Side-chain swaps in a minibinder against Immunity protein 22

The target was Immunity protein 22 from Pseudomonadota.

Target sequence: MSLKDYSDEDDYYTQEFEKEGVVSIWVGLTDNANDPEELDALQDLCGVGYYELDNQEANCFDFNLVTLQELLEDISYSKSFMIDALDRAREKGLSEARWVIVQYEFEYNPSKVKREVSDDPVFLGCFSYVAE

Starting binder sequence: SRAEREEYVAESREYLERIAREHPDTPLGRALARFLRLLDEVPGDPREDEAVQARLEEIREAAKGTPKAWGINKAMRPLVLDASRRAQEREARR

In silico complex, binder last:
């Protein structure tokens, strides 16, 4: 399977998710994003159109179940949002996960997407962050 | 459209070039720089070129476990496909 091209969809550039100083975080519960050459997690699973590739980071440990802290530890700027993200994860019962993806300068809102949104990854939330 | 495809290819290349420039003395940065040069030089289809495929595997291994691994894999694909399309067009003219 090859990456799908969503660039012809009417809402590709107009979702208005760009937001200065905000990071969006999703946590993955299965190995459903184990081939980034065949699947784009944000576009295929979360209904996202355009996003800036330079602002995306992801992590996993061979898709083993680990703590969210371990997944976020090496993510850029994570010291500035770690406590808030971990608190949100505890509230949602997501303190352990198999992968994480973050998008900087991005305020995701699942109610604004037209495509079907997968149950996995779970959208953890939006957080303020500080780039250093 | 062709213009949009060319822009996507150019953006993907610039992403990889930026990583290579920012980390020139690492296995990943060196592998990316070699891949980009080799892709420009390969005379045939890069999907069938052993040197290109070796560089792709080297990059995947060097990027493994880093936050940029997924983006790097995503960016490499349009470059290889674009080079493959151009190689097929050259062959078709013979």

All structures and effects on binding described here were predicted by computer, and none was measured in a laboratory.

1. The first variant carried p.Gly65Leu in a binder loop, where glycine had only grazed target Asn59. It was predicted to bind worse than the starting design, which remained the baseline. The variant could not be placed reliably on the target, so its contacts offered no explanation. Glycine allows backbone shapes that other residues adopt poorly, and the loop may have needed that freedom.

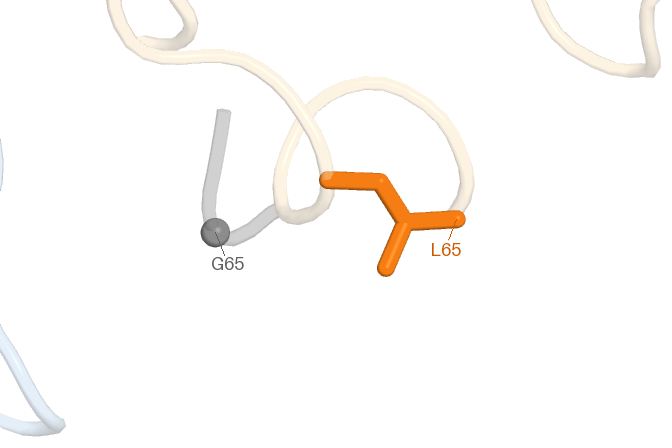
The p.Gly65Leu variant laid onto the earlier pose, with the old residue gray and the new one orange; target residues, blue in close-ups, are too distant to appear here. Throughout, dashed lines are the polar contacts of just the one model drawn; the text goes by what most predictions agree on, which may be fewer bonds.

2. The swap p.Glu4Asp shortened an acidic side chain in the binder's N-terminal loop, close to the similarly charged target Asp8. Predicted affinity stayed about level, and the baseline was retained. The aspartate still lay near target Asp8, so any repulsion had probably persisted.

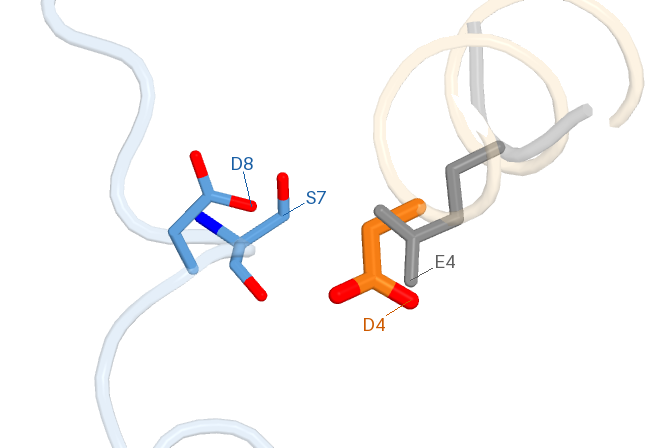
The p.Glu4Asp swap beside target Ser7 and Asp8.

3. In binder helix 4, p.Lys74Glu reversed the charge of a residue that had rested against target Asp40 and formed a salt bridge with it. Predicted affinity fell, and lysine was kept. No dependable model of the complex emerged, but the swap had presumably replaced an attraction between opposite charges with a repulsion between acids.

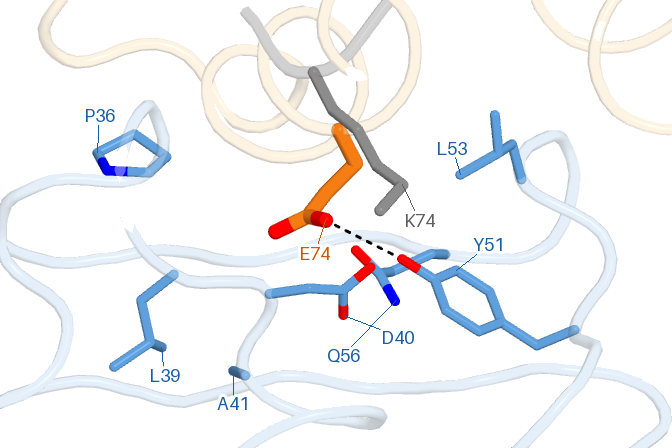
The p.Lys74Glu swap among target residues including Pro36, Asp40, Tyr51 and Leu53.

4. With p.Gly65Val, a branched side chain replaced the binder's loop glycine at the fringe of target Asn59. The swap was predicted to be damaging and was discarded. As with leucine, the binder's placement was uncertain. Both results were consistent with a loop that needed flexibility or had little room for a side chain.

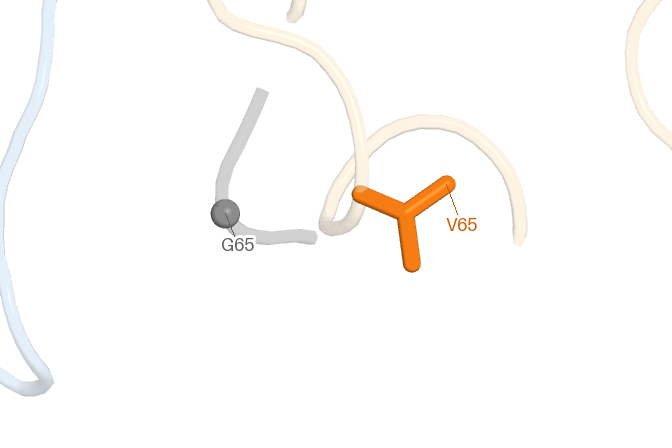
The p.Gly65Val swap, with no target residue near enough to be drawn.

5. The swap p.Trp70Arg changed a helix 4 residue that had nestled among target Ala33, Pro36, Ala58, Phe63, Trp99 and Ile101. This variant was predicted to bind worse, so tryptophan stayed. Arginine's contacts could not be assigned with confidence. The largely nonpolar pocket probably suited a broad aromatic ring better than a flexible, charged chain that is costly to remove from water.

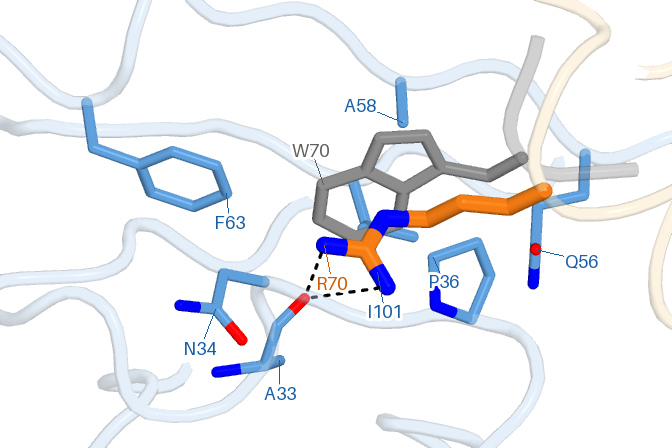
The p.Trp70Arg swap with nearby target residues including Ala33, Pro36, Ala58, Phe63 and Ile101.

6. In the binder's N-terminal loop, p.Glu4Tyr put a neutral aromatic residue in place of the acid near target Asp8. Predicted affinity rose, and the variant became the baseline. Tyr4 lay against target Ser7, while binder Asn73 lost its contact with target Pro36. Relief of charge repulsion and the new packing were both plausible causes, and either would explain why aspartate had made little difference.

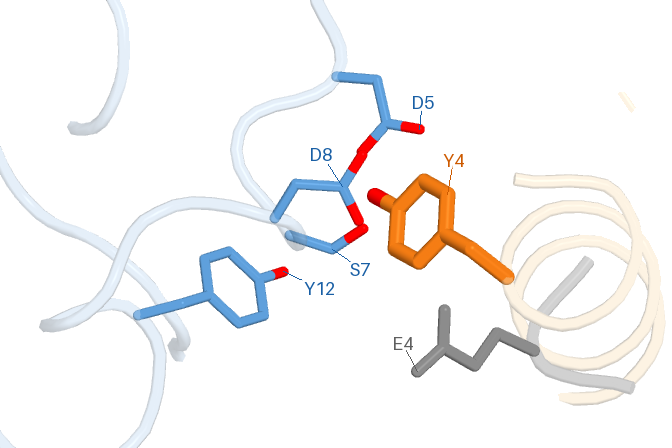
The p.Glu4Tyr swap near target Asp5, Ser7, Asp8 and Tyr12.

7. Next, p.Tyr4Trp enlarged the binder ring that had been resting on target Ser7. The swap was predicted to be tolerated, with no clear gain, and Tyr4 remained in the baseline. Tryptophan made only glancing contact with target Ser7. That it fared about as well suggested that removing the negative charge had mattered more than the exact fit of the ring.

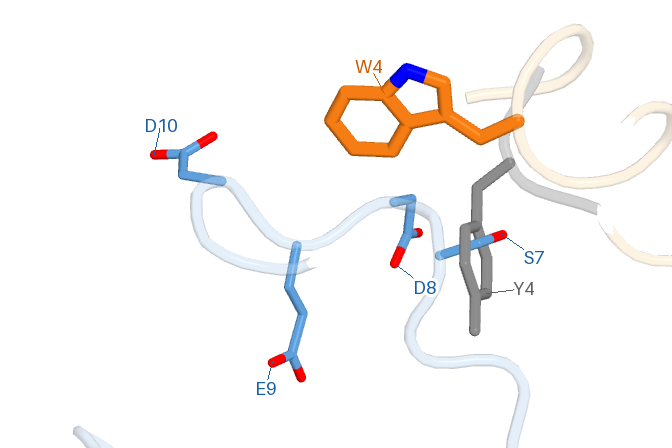
The p.Tyr4Trp swap near target Ser7, Asp8, Glu9 and Asp10, with the old binder laid onto the new pose.

8. At the start of binder helix 4, p.Lys68His replaced a lysine that had donated a hydrogen bond to the backbone of target Asp54. Predicted affinity fell sharply, and the swap was dropped. The modelled complex was too uncertain to interpret. Histidine, being shorter and mostly uncharged, may have lacked both the reach for that bond and lysine's attraction to an acidic surface.

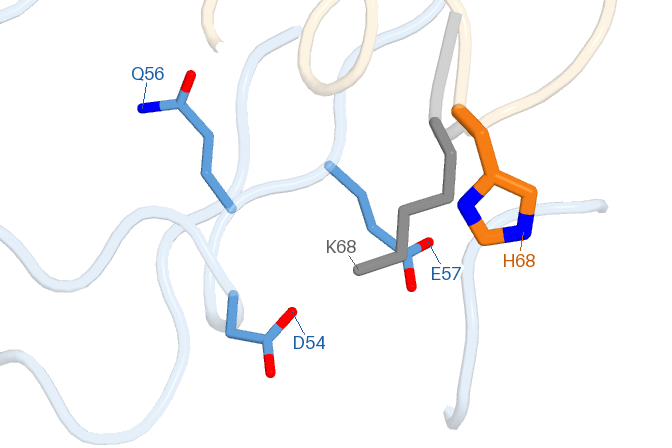
The p.Lys68His swap beside target Asp54, Gln56 and Glu57.

9. The swap p.Tyr8Trp introduced a larger ring into binder helix 1, where tyrosine had just brushed target Leu3. It was predicted to be advantageous, and Trp8 joined Tyr4 in the baseline. The tryptophan packed against target Leu3 and Asp5, and binder Asn73 regained contact with target Pro36. The wider ring probably covered more of the target's N-terminal loop than tyrosine could.

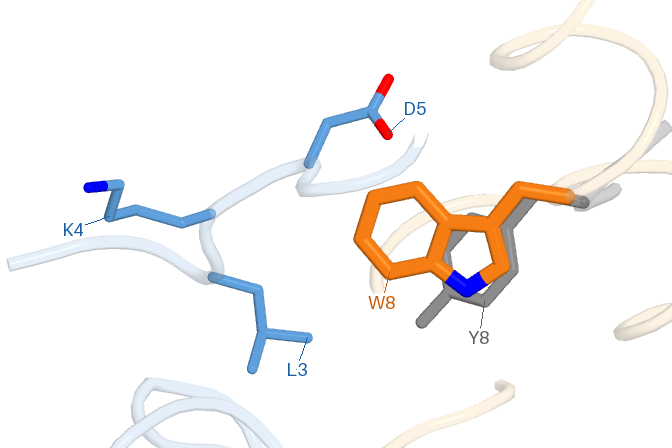
The p.Tyr8Trp swap alongside target Leu3, Lys4 and Asp5.

10. In helix 4, p.Trp70Leu placed a smaller hydrophobic residue where the binder's tryptophan had touched target Ala33, Pro36, Ala58, Phe63 and Trp99. The variant was predicted to bind far worse and was set aside. It yielded no trustworthy bound arrangement. Together with the arginine result, this suggested that the pocket depended on tryptophan's size and flat shape, and that hydrophobicity alone was insufficient.

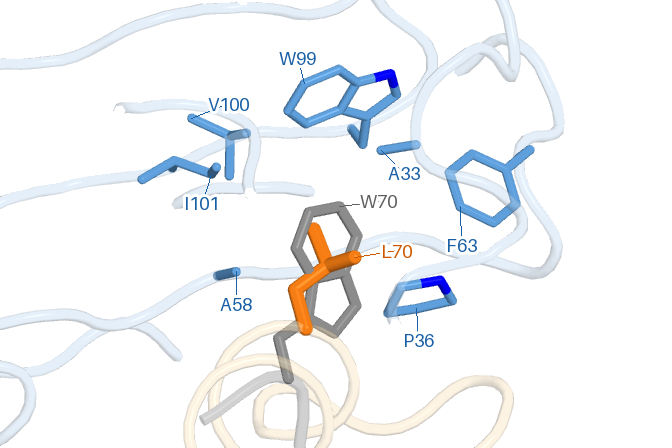
The p.Trp70Leu swap amid target residues including Ala33, Pro36, Ala58, Phe63 and Trp99.

11. The swap p.Lys74Arg kept the positive charge at a helix 4 position where lysine had packed and formed a salt bridge with target Asp40, and by now also hydrogen-bonded to target Tyr51. Predicted affinity rose greatly, and Arg74 was carried forward with Tyr4 and Trp8. Arginine preserved the salt bridge and leaned on target Pro36. Elsewhere, binder Tyr4 gained a hydrogen bond to the backbone of target Leu3 and contact with target Asp5, while binder Arg5 met target Asp8. Binder Trp8 and Asn73 lost their packing against target Leu3 and Pro36, respectively. Arginine's broad guanidinium group may have combined charge pairing and packing better than lysine's amine, although the distant adjustments could also have contributed.

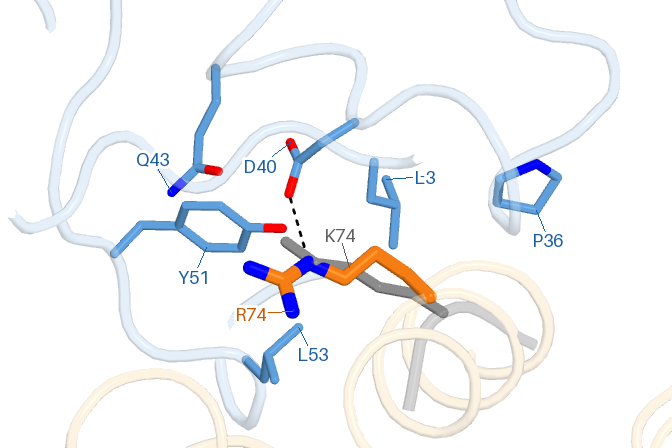
The p.Lys74Arg swap with target residues including Pro36, Asp40, Gln43 and Tyr51.

12. The variant p.Arg5Gln removed a charge from the binder's N-terminal loop. Arginine had lain against target Ser7 and Asp8, hydrogen-bonded to that serine, and made a backbone hydrogen bond to target Asp5. The swap was predicted to be damaging and was not adopted. Glutamine kept the backbone bond and touched target Asp5 and Asp8 but lost Ser7, while binder Trp8 returned to target Leu3. The likely costs were the serine contacts and the missing positive charge beside an acidic loop.

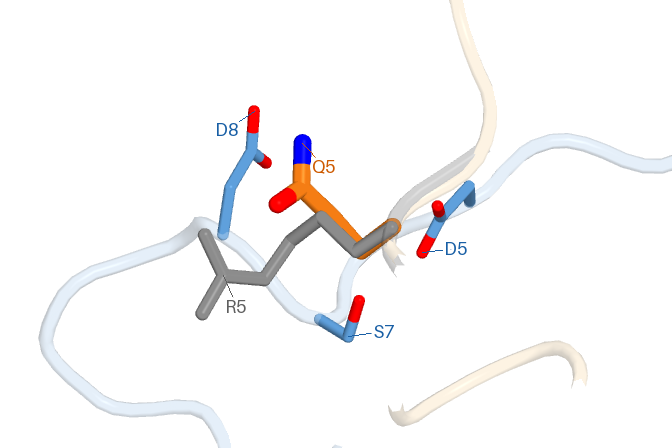
The p.Arg5Gln swap next to target Asp5, Ser7 and Asp8.

13. Farther along binder helix 4, p.Arg77Gln replaced a residue that had contacted target Leu3 and Glu37 and formed a salt bridge with target Glu38. Predicted affinity fell, leaving the baseline unchanged. Glutamine retained the packing but not the salt bridge, whose loss was the probable cause. In addition, binder Trp8 exchanged target Ser7 for Leu3, and binder Arg74 reached target Leu53.

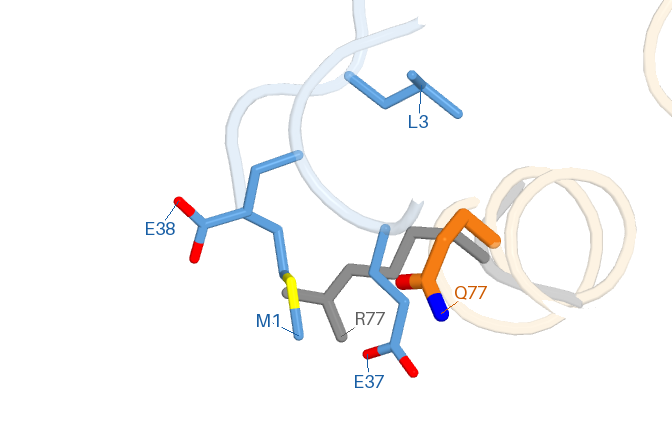
The p.Arg77Gln swap near target Met1, Leu3, Glu37 and Glu38.

14. In binder helix 1, p.Glu11Arg reversed the charge of a residue that had hydrogen-bonded to target Tyr13 and rested on target Tyr50. This variant was predicted to bind much worse, and glutamate was kept. Arginine still lay against target Tyr50, added a hydrogen bond to it and formed a salt bridge with target Glu52, but the bond to Tyr13 was gone. Binder Tyr4 and Arg5 also lost their hydrogen bonds to target Leu3, Asp5 and Ser7. New contacts linked binder Tyr4, Trp8 and Arg74 to target Ser7, Leu3 and Gln43, respectively. The disrupted hydrogen bonds apparently outweighed all these gains, including the salt bridge.

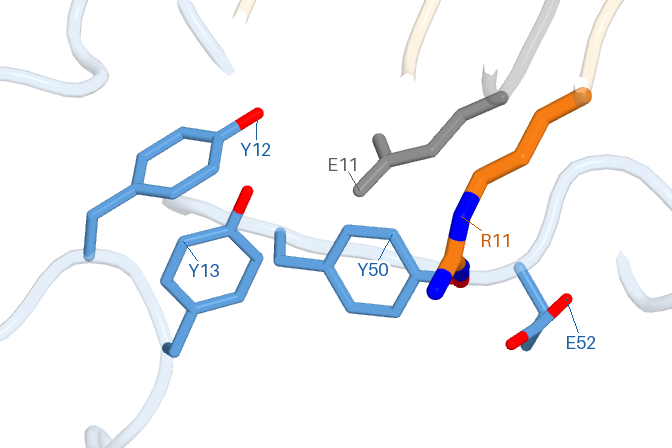
The p.Glu11Arg swap among target Tyr12, Tyr13, Tyr50 and Glu52.

15. The swap p.Pro43Gly exchanged a rigid residue for a flexible one at a binder loop position with no consistent target contact. Predicted affinity was essentially unchanged, and the baseline kept proline. Glycine made no lasting contact either, so the position probably contributed little to the interface.

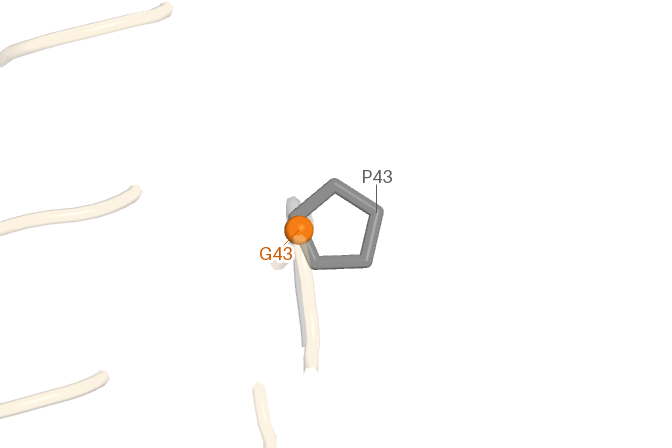
The p.Pro43Gly swap, with no target residue within drawing distance.

16. In binder helix 4, p.Pro78Glu introduced an acid where proline had sat against target Leu3. The variant was predicted to bind worse and was not carried forward. Glutamate scarcely reached that leucine. Binder Tyr4 and Trp8 gained packing against target Ser7 and Tyr51, respectively, but the hydrogen bonds from binder Tyr4 and Arg5 to target Leu3, Asp5 and Ser7 disappeared. Although proline often disturbs helices, its compact nonpolar ring may here have helped to position the target's N-terminal loop.

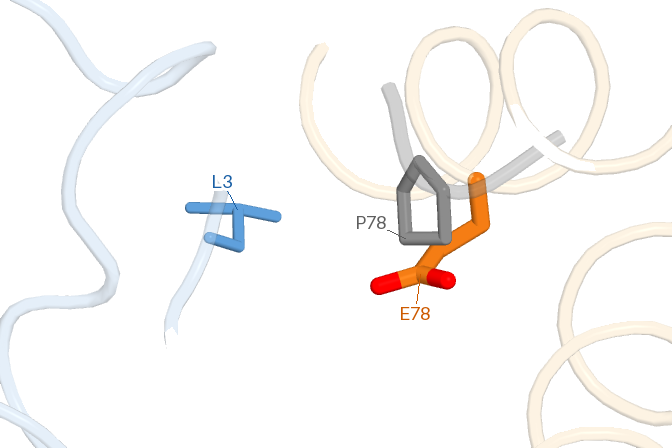
The p.Pro78Glu swap beside target Leu3.

The best design overall was variant 11, which carried p.Glu4Tyr/p.Tyr8Trp/p.Lys74Arg. It was predicted to bind far better than the starting design, and its interface was modelled with confidence.

Final binder sequence: SRAYREEWVAESREYLERIAREHPDTPLGRALARFLRLLDEVPGDPREDEAVQARLEEIREAAKGTPKAWGINRAMRPLVLDASRRAQEREARR

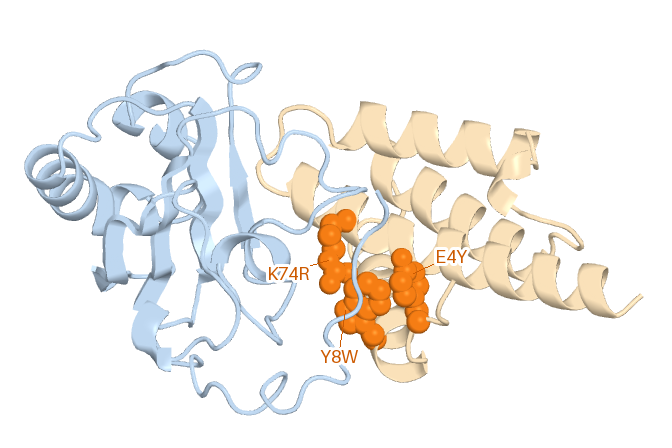
The whole final complex, with the target pale blue, the binder pale orange and the side chains that differ from the start shown as orange spheres.

The predictions favored a large aromatic anchor surrounded by basic side chains. Binder Trp70 filled the nonpolar pocket formed by target Ala33, Pro36, Ala58, Phe63 and Trp99. Around it, binder Lys68, Arg74 and Arg77 paired with target Glu57, Asp40 and Glu38, respectively, and arginine was strongly preferred to lysine at position 74. Binder Tyr15 and Arg18 engaged target Asp54, binder Arg60 paired with target Glu37, and binder Pro67 made a backbone hydrogen bond to target Ala58, but these positions were never varied.

Along the target's N-terminal region, the predictions favored a binder with a neutral aromatic residue at position 4, arginine at 5, tryptophan at 8, a hydrogen-bonding glutamate at 11 and proline at 78. They disfavored acids at binder positions 4, 74 and 78, glutamine at 5 or 77, histidine at 68, leucine or arginine at 70, and branched hydrophobic residues in place of Gly65. Positive charge suited this acidic target only in particular places: at binder position 11, arginine was predicted to be severely damaging despite finding an acidic partner.